Designing a helical minibinder against a Fur family regulator

The site on this Fur family transcriptional regulator from Gammaproteobacteria poses a problem of mixed chemistry. Aromatic and aliphatic side chains lie among charges of both signs, so a binder has to cover nonpolar surface while accommodating the charged groups beside it.

Target sequence: MIKSMDGKAIQGQHNHRGCVDHALQTAEQICLKKDVRLTAIRRRVLELICANHKAIGAYELLDLFRVQDPKAKPVTIYRALDFLMAVGLVHKIESLNAFIGCLQAETQHKSAILICDQCKNAYEIDATSVYDSIFALSEAVQFRPQYLTLELHGLCASCSKV

Starting binder, 67 residues: QREERKDRIQFYYLERFLERIERNGGSEEARREFEEFLDLLDALEDDDSMSDEEYEEALREFFRRLQ

Predicted starting complex, target first:
């Protein structure tokens, strides 16, 4: 019963720099494949979004971006966000009005976002079967969906302890 | 001072435009409207004589026409 002492505790926590590097590598591959440019501004905005597991709002994102570019405006951030969302690298969390990086942008699965209301960490899970079921139900009543988002609010394991 | 208020006004409308694009499935019409709004923002940034209230009214009127 010493698994947790074998360095597992460190590996149980996400390496933020490793997650950022993976997101940036994924972004380079996606942009190359789609023949679009990952400009320096777009890359930096993605980097800032992926620096944590927490969702980040546009105000905070601009404040962080202005550390290196004091002249940046909200439109600077939103142009980048629009691009990053269109290529699937960033998700908007509607209930928080905040943004997260998509760790599984290379795959063709549909995700649900789990949000801890206490620590504000966000998690992505594969929800393809749930999307398929909802679309089938909507088709049965001849409803034509234009978009669907699945967001669950709750408490993560750490925040739900007694 | 004046730049901080313009930031808040920009955030408000840019956020609503992004919501509009997403809720329309990223339609070309919604994206074209967004591009027109960005052109408006660029034009207004060159007008230093405009008060914050006039700035906000210009953005509000543009957005109202889309409704």

The binder's first helix runs across target P74, V75 and Y78 toward M85, while its second faces target V75, R79 and D82. All structures here are computed, and each reported effect rests on a model's rating of the interface, with nothing measured. Each step applies edits to the template, the best design so far, and is compared with it.

Step 1, E15F/E19W, scores far below the template. Binder E15, on the first helix, lies against target Y78 and hydrogen bonds to N97, while binder E19 only grazes target K92 and E94. The variant cannot be placed with confidence, so its contacts are unknown. Two large aromatics may fit poorly along this polar edge, and phenylalanine cannot keep the side-chain hydrogen bond.

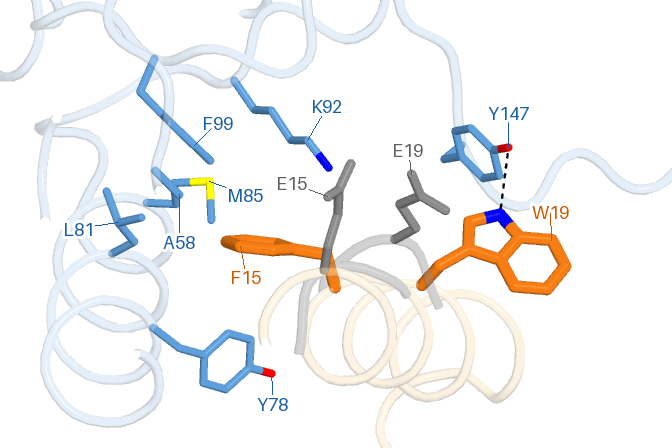
E15F/E19W near target Y78, M85, K92 and F99, with old side chains in gray, new ones in orange and target residues in blue. Here and below, any dashes link polar atoms that lie close in one sampled model; the text goes by what most predictions agree on, which may be fewer bonds.

Step 2, L18M/L38F, improves predicted binding and becomes the template. Binder L18 touches target Y78, D82 and M85, and methionine keeps these while also reaching L81 and F99. On the second helix, L38 rests on target R79, and phenylalanine adds V75. A flexible chain and a broad ring plausibly cover more nonpolar surface, though the gain cannot be divided between them.

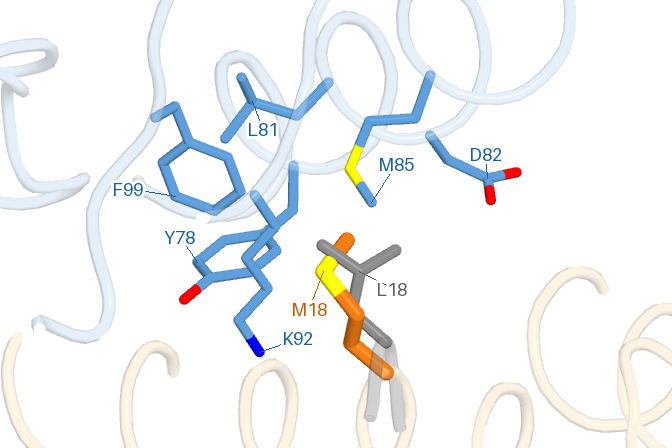
L18M among target Y78, L81, D82, M85 and F99.

Step 3, L14Q/E45A, greatly reduces predicted binding. Binder L14 sits against target P74, V75 and Y78 at the middle of the site, and binder E45 touches target K73. No reliable pose emerges. Putting a polar amide on that nonpolar patch is a likely cause, although losing the acid near K73 could contribute.

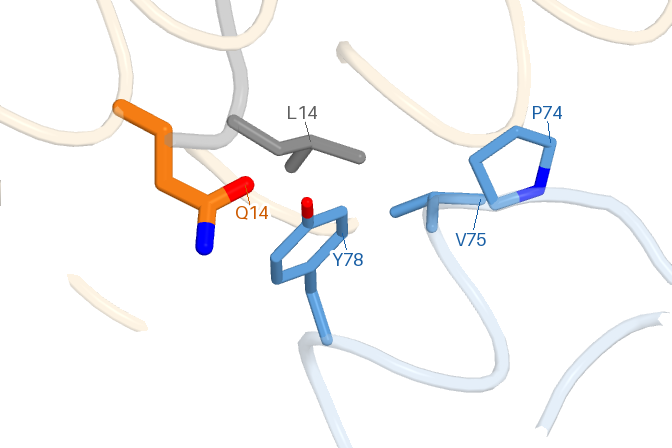
L14Q beside target P74, V75 and Y78.

Step 4, E15D/E45K, ranks higher, and both edits are carried forward. In the template, binder E15 now only brushes target Y78 and N97, whereas the shorter aspartate hydrogen bonds to both and rests against the Y78 ring. Binder K45 gives up the contact with target K73, and binder M18 gains one with target K92. Better placement of the carboxylate is a reasonable explanation, but E15D is not tested alone.

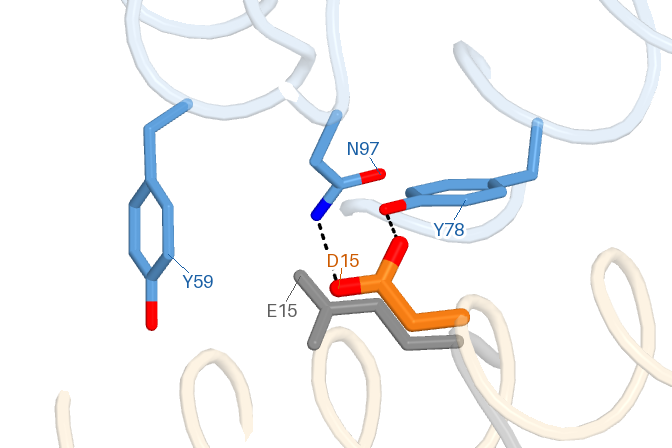
E15D with target Y59, Y78 and N97.

Step 5, Q10H/G25A, ranks far lower. Binder Q10 lies on target P74 and hydrogen bonds to the backbone of V75, while binder G25, in a loop, scarcely reaches target Q146 and Y147. The model finds no dependable pose. Histidine may be unable to reproduce the glutamine's hydrogen bond, or alanine may strain a turn that needs glycine.

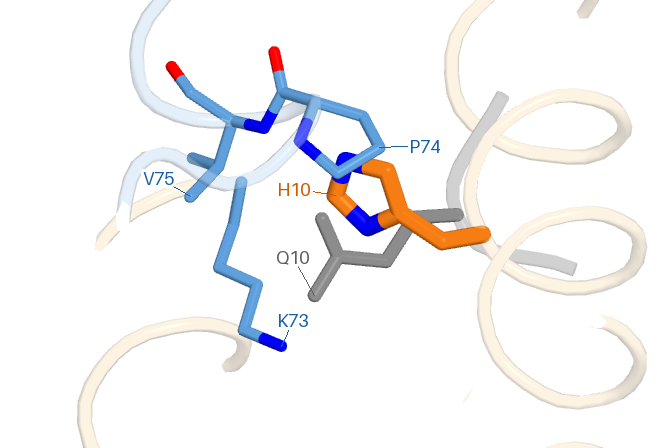
Q10H laid onto the earlier design's pose, near target K73, P74 and V75.

Step 6, E22L/N24S, scores above the template and replaces it. Binder E22 holds a negative charge close to target E94. Leucine removes it and lies against target M85, K92 and E94, and salt bridges appear from binder D15 to target K92 and from binder R23 to target E94. Binder M18 trades target K92 for L81, and F38 loses a contact with target Y78. Position 24 just skims target Q146 before and after, so relief of charge repulsion is the more apparent explanation.

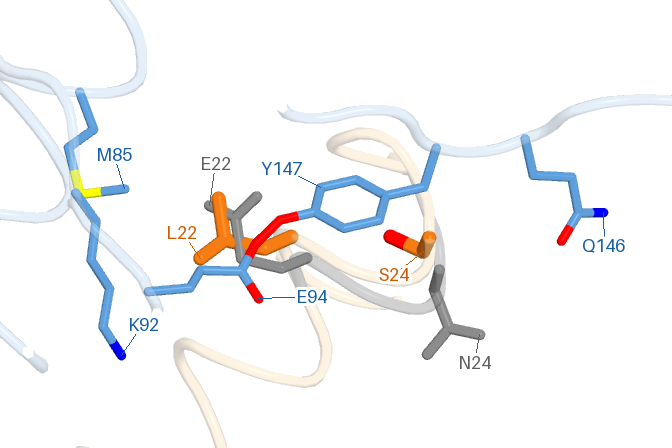
E22L/N24S with target M85, K92, E94, Q146 and Y147.

Step 7, L41V/R64Q, leaves predicted binding unchanged, and the template stays. Valine keeps the contact that binder L41 makes with target V75, suggesting that a smaller aliphatic group is enough. Position 64, on the third helix, has no lasting target contact in either form. The bridge from binder D15 to target K92 disappears without a net cost.

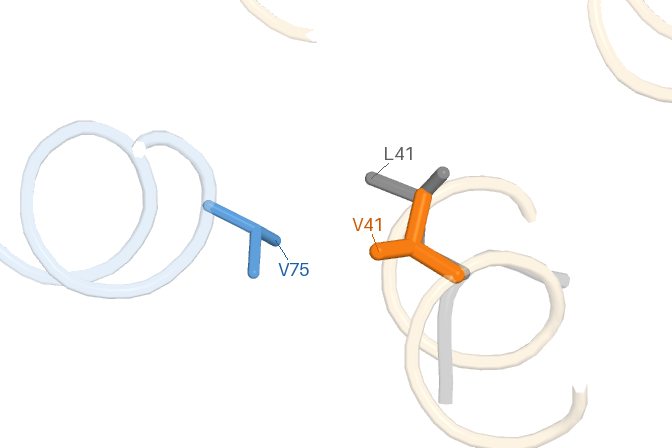
L41V next to target V75.

Step 8, E19Q/K45L, reduces predicted binding. Neither original residue holds a steady target contact. Afterward, binder Q19 grazes target E94 and binder L45 rests on target K73, but binder D15 loses its hydrogen bond to target Y78. That loss may outweigh the added contact at the edge of the site.

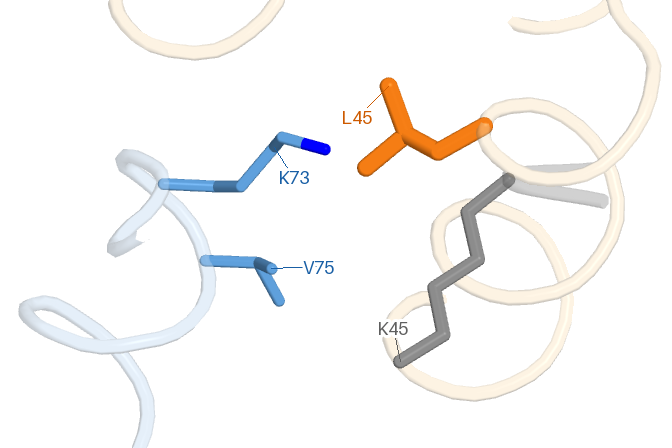
K45L near target K73 and V75.

Step 9, L22K/F38H, scores below the template. Binder K22 forms a salt bridge with target E94 and touches Y147, but gives up leucine's contacts with M85 and K92. The bridges from binder D15 and R23 also go. Binder H38 stays on target V75 and R79 and adds a hydrogen bond to R79. The new polar interactions apparently fail to repay the exchange of two hydrophobic side chains.

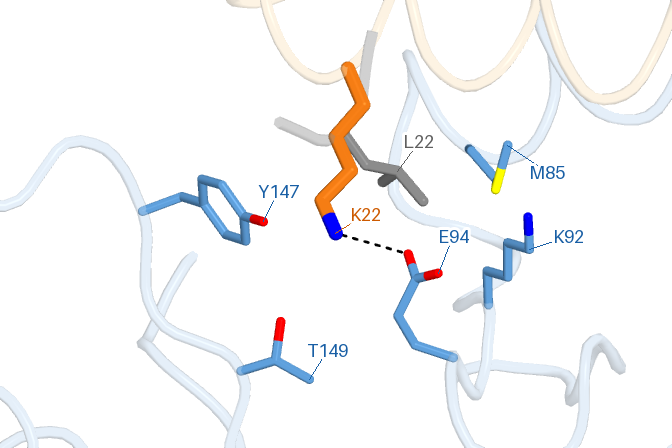
L22K among target M85, K92, E94 and Y147.

Step 10, D42E/L66V, makes no clear difference to predicted binding and is not kept. Binder D42 forms a salt bridge with target R79, which the longer glutamate does not sustain. Position 66, on the third helix, stays clear of the target. The bridge seems dispensable here, perhaps because exposed charges are already well hydrated.

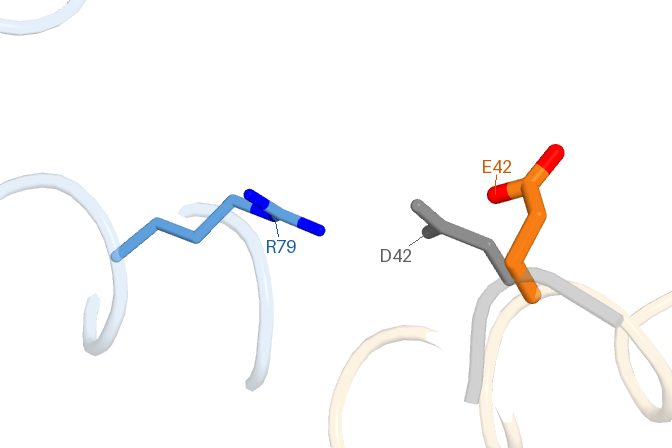
D42E beside target R79.

Step 11, L14I/L41E, scores far below the template. Isoleucine at binder position 14 still touches target P74, V75 and Y78, but E41 loses leucine's hold on V75. Binder E35 and D39 gain salt bridges to target R79, while M18 loses target F99, L22 loses M85 and D15 loses K92. A carboxylate is probably a poor partner for valine, although isoleucine's branching could also disturb the fit.

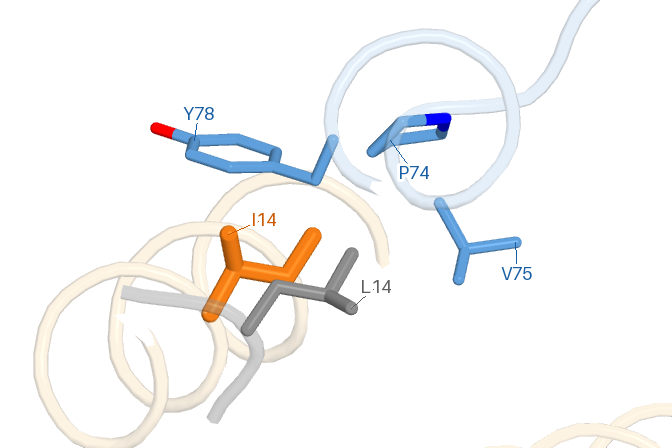
L14I against target P74, V75 and Y78.

Step 12, D7L/F11W, ranks lower. Binder D7, early in the first helix, bridges to target R66 and touches P74. Leucine keeps P74 and adds K73 but cannot pair with the arginine. Binder W11 meets the same target residues as phenylalanine, namely A58, Y59, L62, P74 and Y78, while binder M18 slips off target L81 and F99. Either the lost charge pair or a shift caused by the larger ring could be responsible.

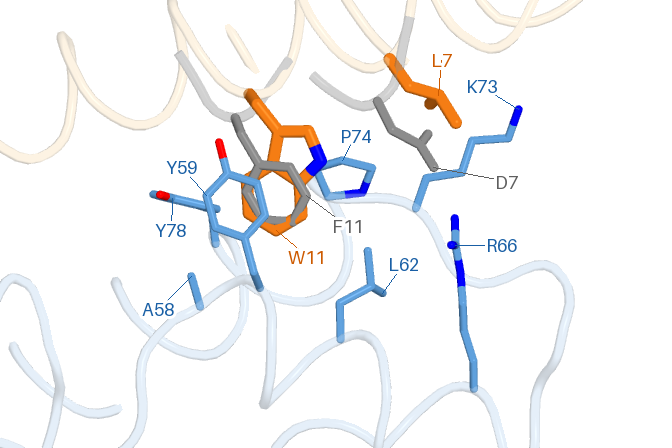
D7L/F11W with target A58, Y59, L62, R66, P74 and Y78.

Step 13, F11Y/L22Q, ranks level with the template, which is retained. Binder Y11 keeps phenylalanine's contacts apart from target L62. Binder Q22 leaves target M85 and K92, hydrogen bonds to E94 and touches Y147. The salt bridges from binder D15 and R23 vanish, which suggests that neither is essential and that a neutral polar residue can serve at position 22.

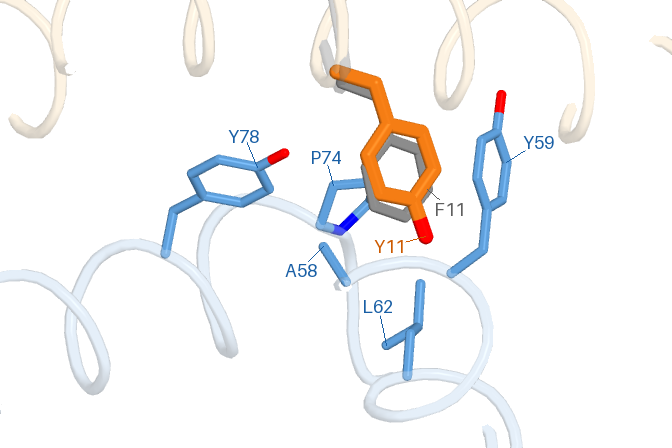
F11Y among target A58, Y59, L62, P74 and Y78.

With step 14, L22Y/L41W, predicted binding is sharply reduced. Binder Y22 abandons target M85, K92 and E94 for Y147, and binder W41 fails to stay on target V75. Binder F34 also loses target D82, and the D15 and R23 bridges break. Both rings may be too bulky for the spaces that leucine fills, and their effects cannot be separated.

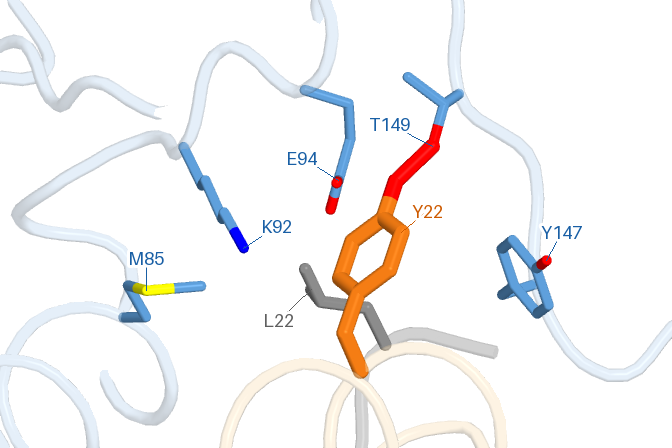
L22Y near target M85, K92, E94 and Y147.

Step 15, Q10Y/F11Y, ranks far below the template. The variant has no trustworthy pose to compare with the original contacts around target P74. Since F11Y is tolerated in step 13, Q10Y is the likelier cause. As with histidine, a ring at binder position 10 may be unable to make glutamine's hydrogen bond to the backbone of target V75.

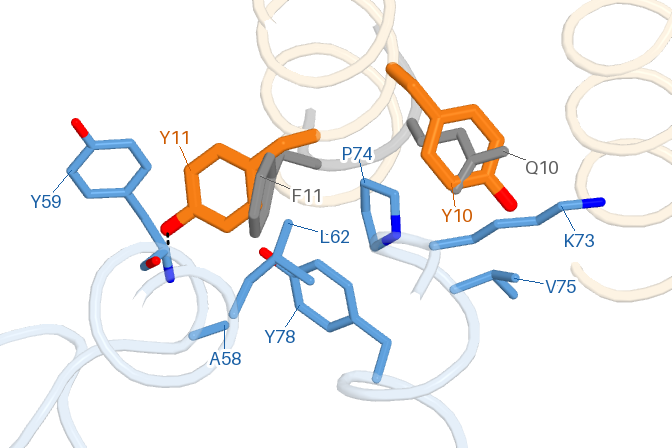
Q10Y/F11Y with target Y59, L62, P74, V75 and Y78.

Step 16, S24N/F38L, reduces predicted binding. Both edits restore starting residues. Binder position 24 remains at the fringe of target Q146. Binder L38 keeps target R79, adding a backbone hydrogen bond, but loses the contact phenylalanine makes with V75. Reduced nonpolar coverage is a plausible cause, though S24N may share in it.

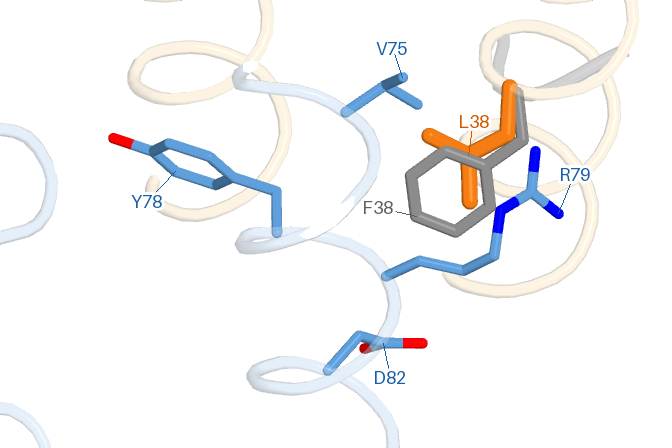
F38L with target V75, Y78, R79 and D82.

After step 17, R8A/L22Q, predicted binding is essentially unchanged, so the template stands. Binder position 8 hardly meets target Y59 as either arginine or alanine. Binder Q22 only skims the residues that leucine covers, along with target Y147, and the D15 and R23 bridges are again absent. This suggests that the gain in step 6 owes more to removing the acid than to leucine's packing.

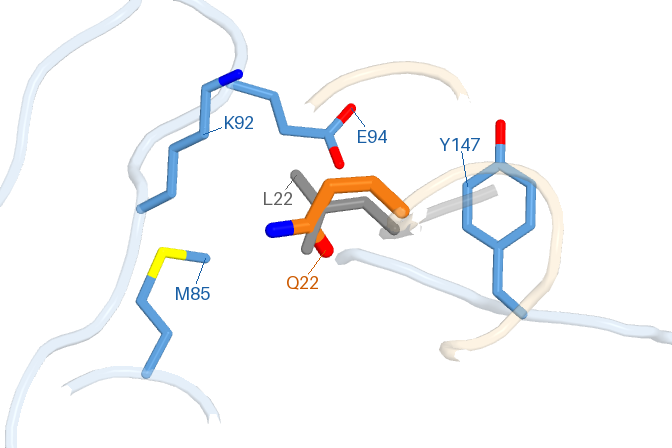
L22Q near target M85, K92, E94 and Y147.

Step 18, Q10E/F38L, scores below the template. Binder E10 still touches target P74 but loses the hydrogen bond to the V75 backbone, as might be expected when a carboxylate replaces an amide. Binder L38 this time touches both target V75 and R79, so the contacts do not explain any cost of losing the ring. Either edit could account for the drop.

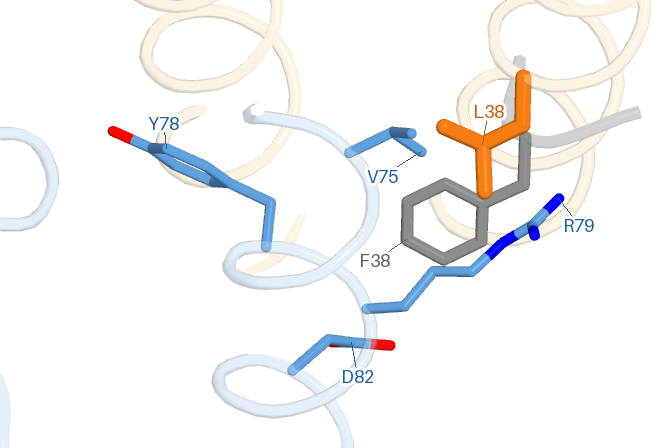
F38L beside target V75, Y78, R79 and D82.

The best design overall is the template from step 6, carrying E15D/L18M/E22L/N24S/L38F/E45K. It ranks far higher than the starting binder, and its interface is predicted with confidence.

Final sequence: QREERKDRIQFYYLDRFMERILRSGGSEEARREFEEFFDLLDALKDDDSMSDEEYEEALREFFRRLQ

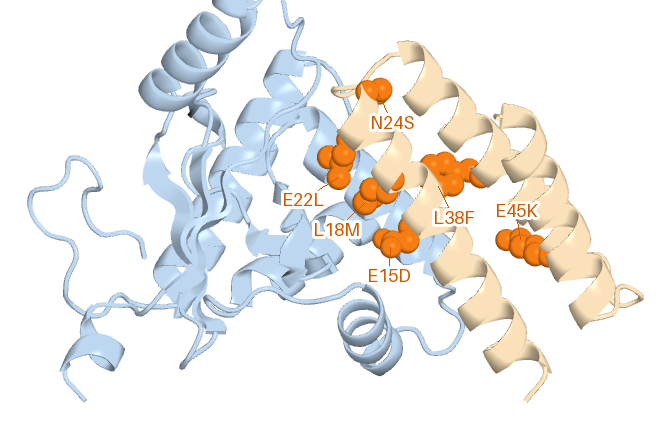
The final complex, with the target in pale blue, the binder in pale orange and side chains that differ from the start as orange spheres.

The predictions favor a nonpolar core over target P74, V75 and Y78, extending toward M85 and F99. On the binder, that means phenylalanine or tyrosine at 11, leucine at 14, methionine at 18, phenylalanine at 38, and leucine or valine at 41. Around the core they favor glutamine at 10 for the V75 backbone, aspartate at 15 for target Y78 and N97, and a neutral leucine or glutamine at 22 beside target E94. Binder D7 is worth keeping opposite target R66, whereas the salt bridges from binder D15, R23 and D42 appear optional.

The predictions disfavor rings or an acid at binder position 10, a polar residue at 14, aromatics at 15 and 19 together, charge or a large ring at 22 or 41, and leucine or histidine at 38. Because every edit is made with a partner, these preferences are inferences, best supported where several steps agree, as at 10, 22 and 38. Across the site, new salt bridges do not appear to make up for lost nonpolar packing.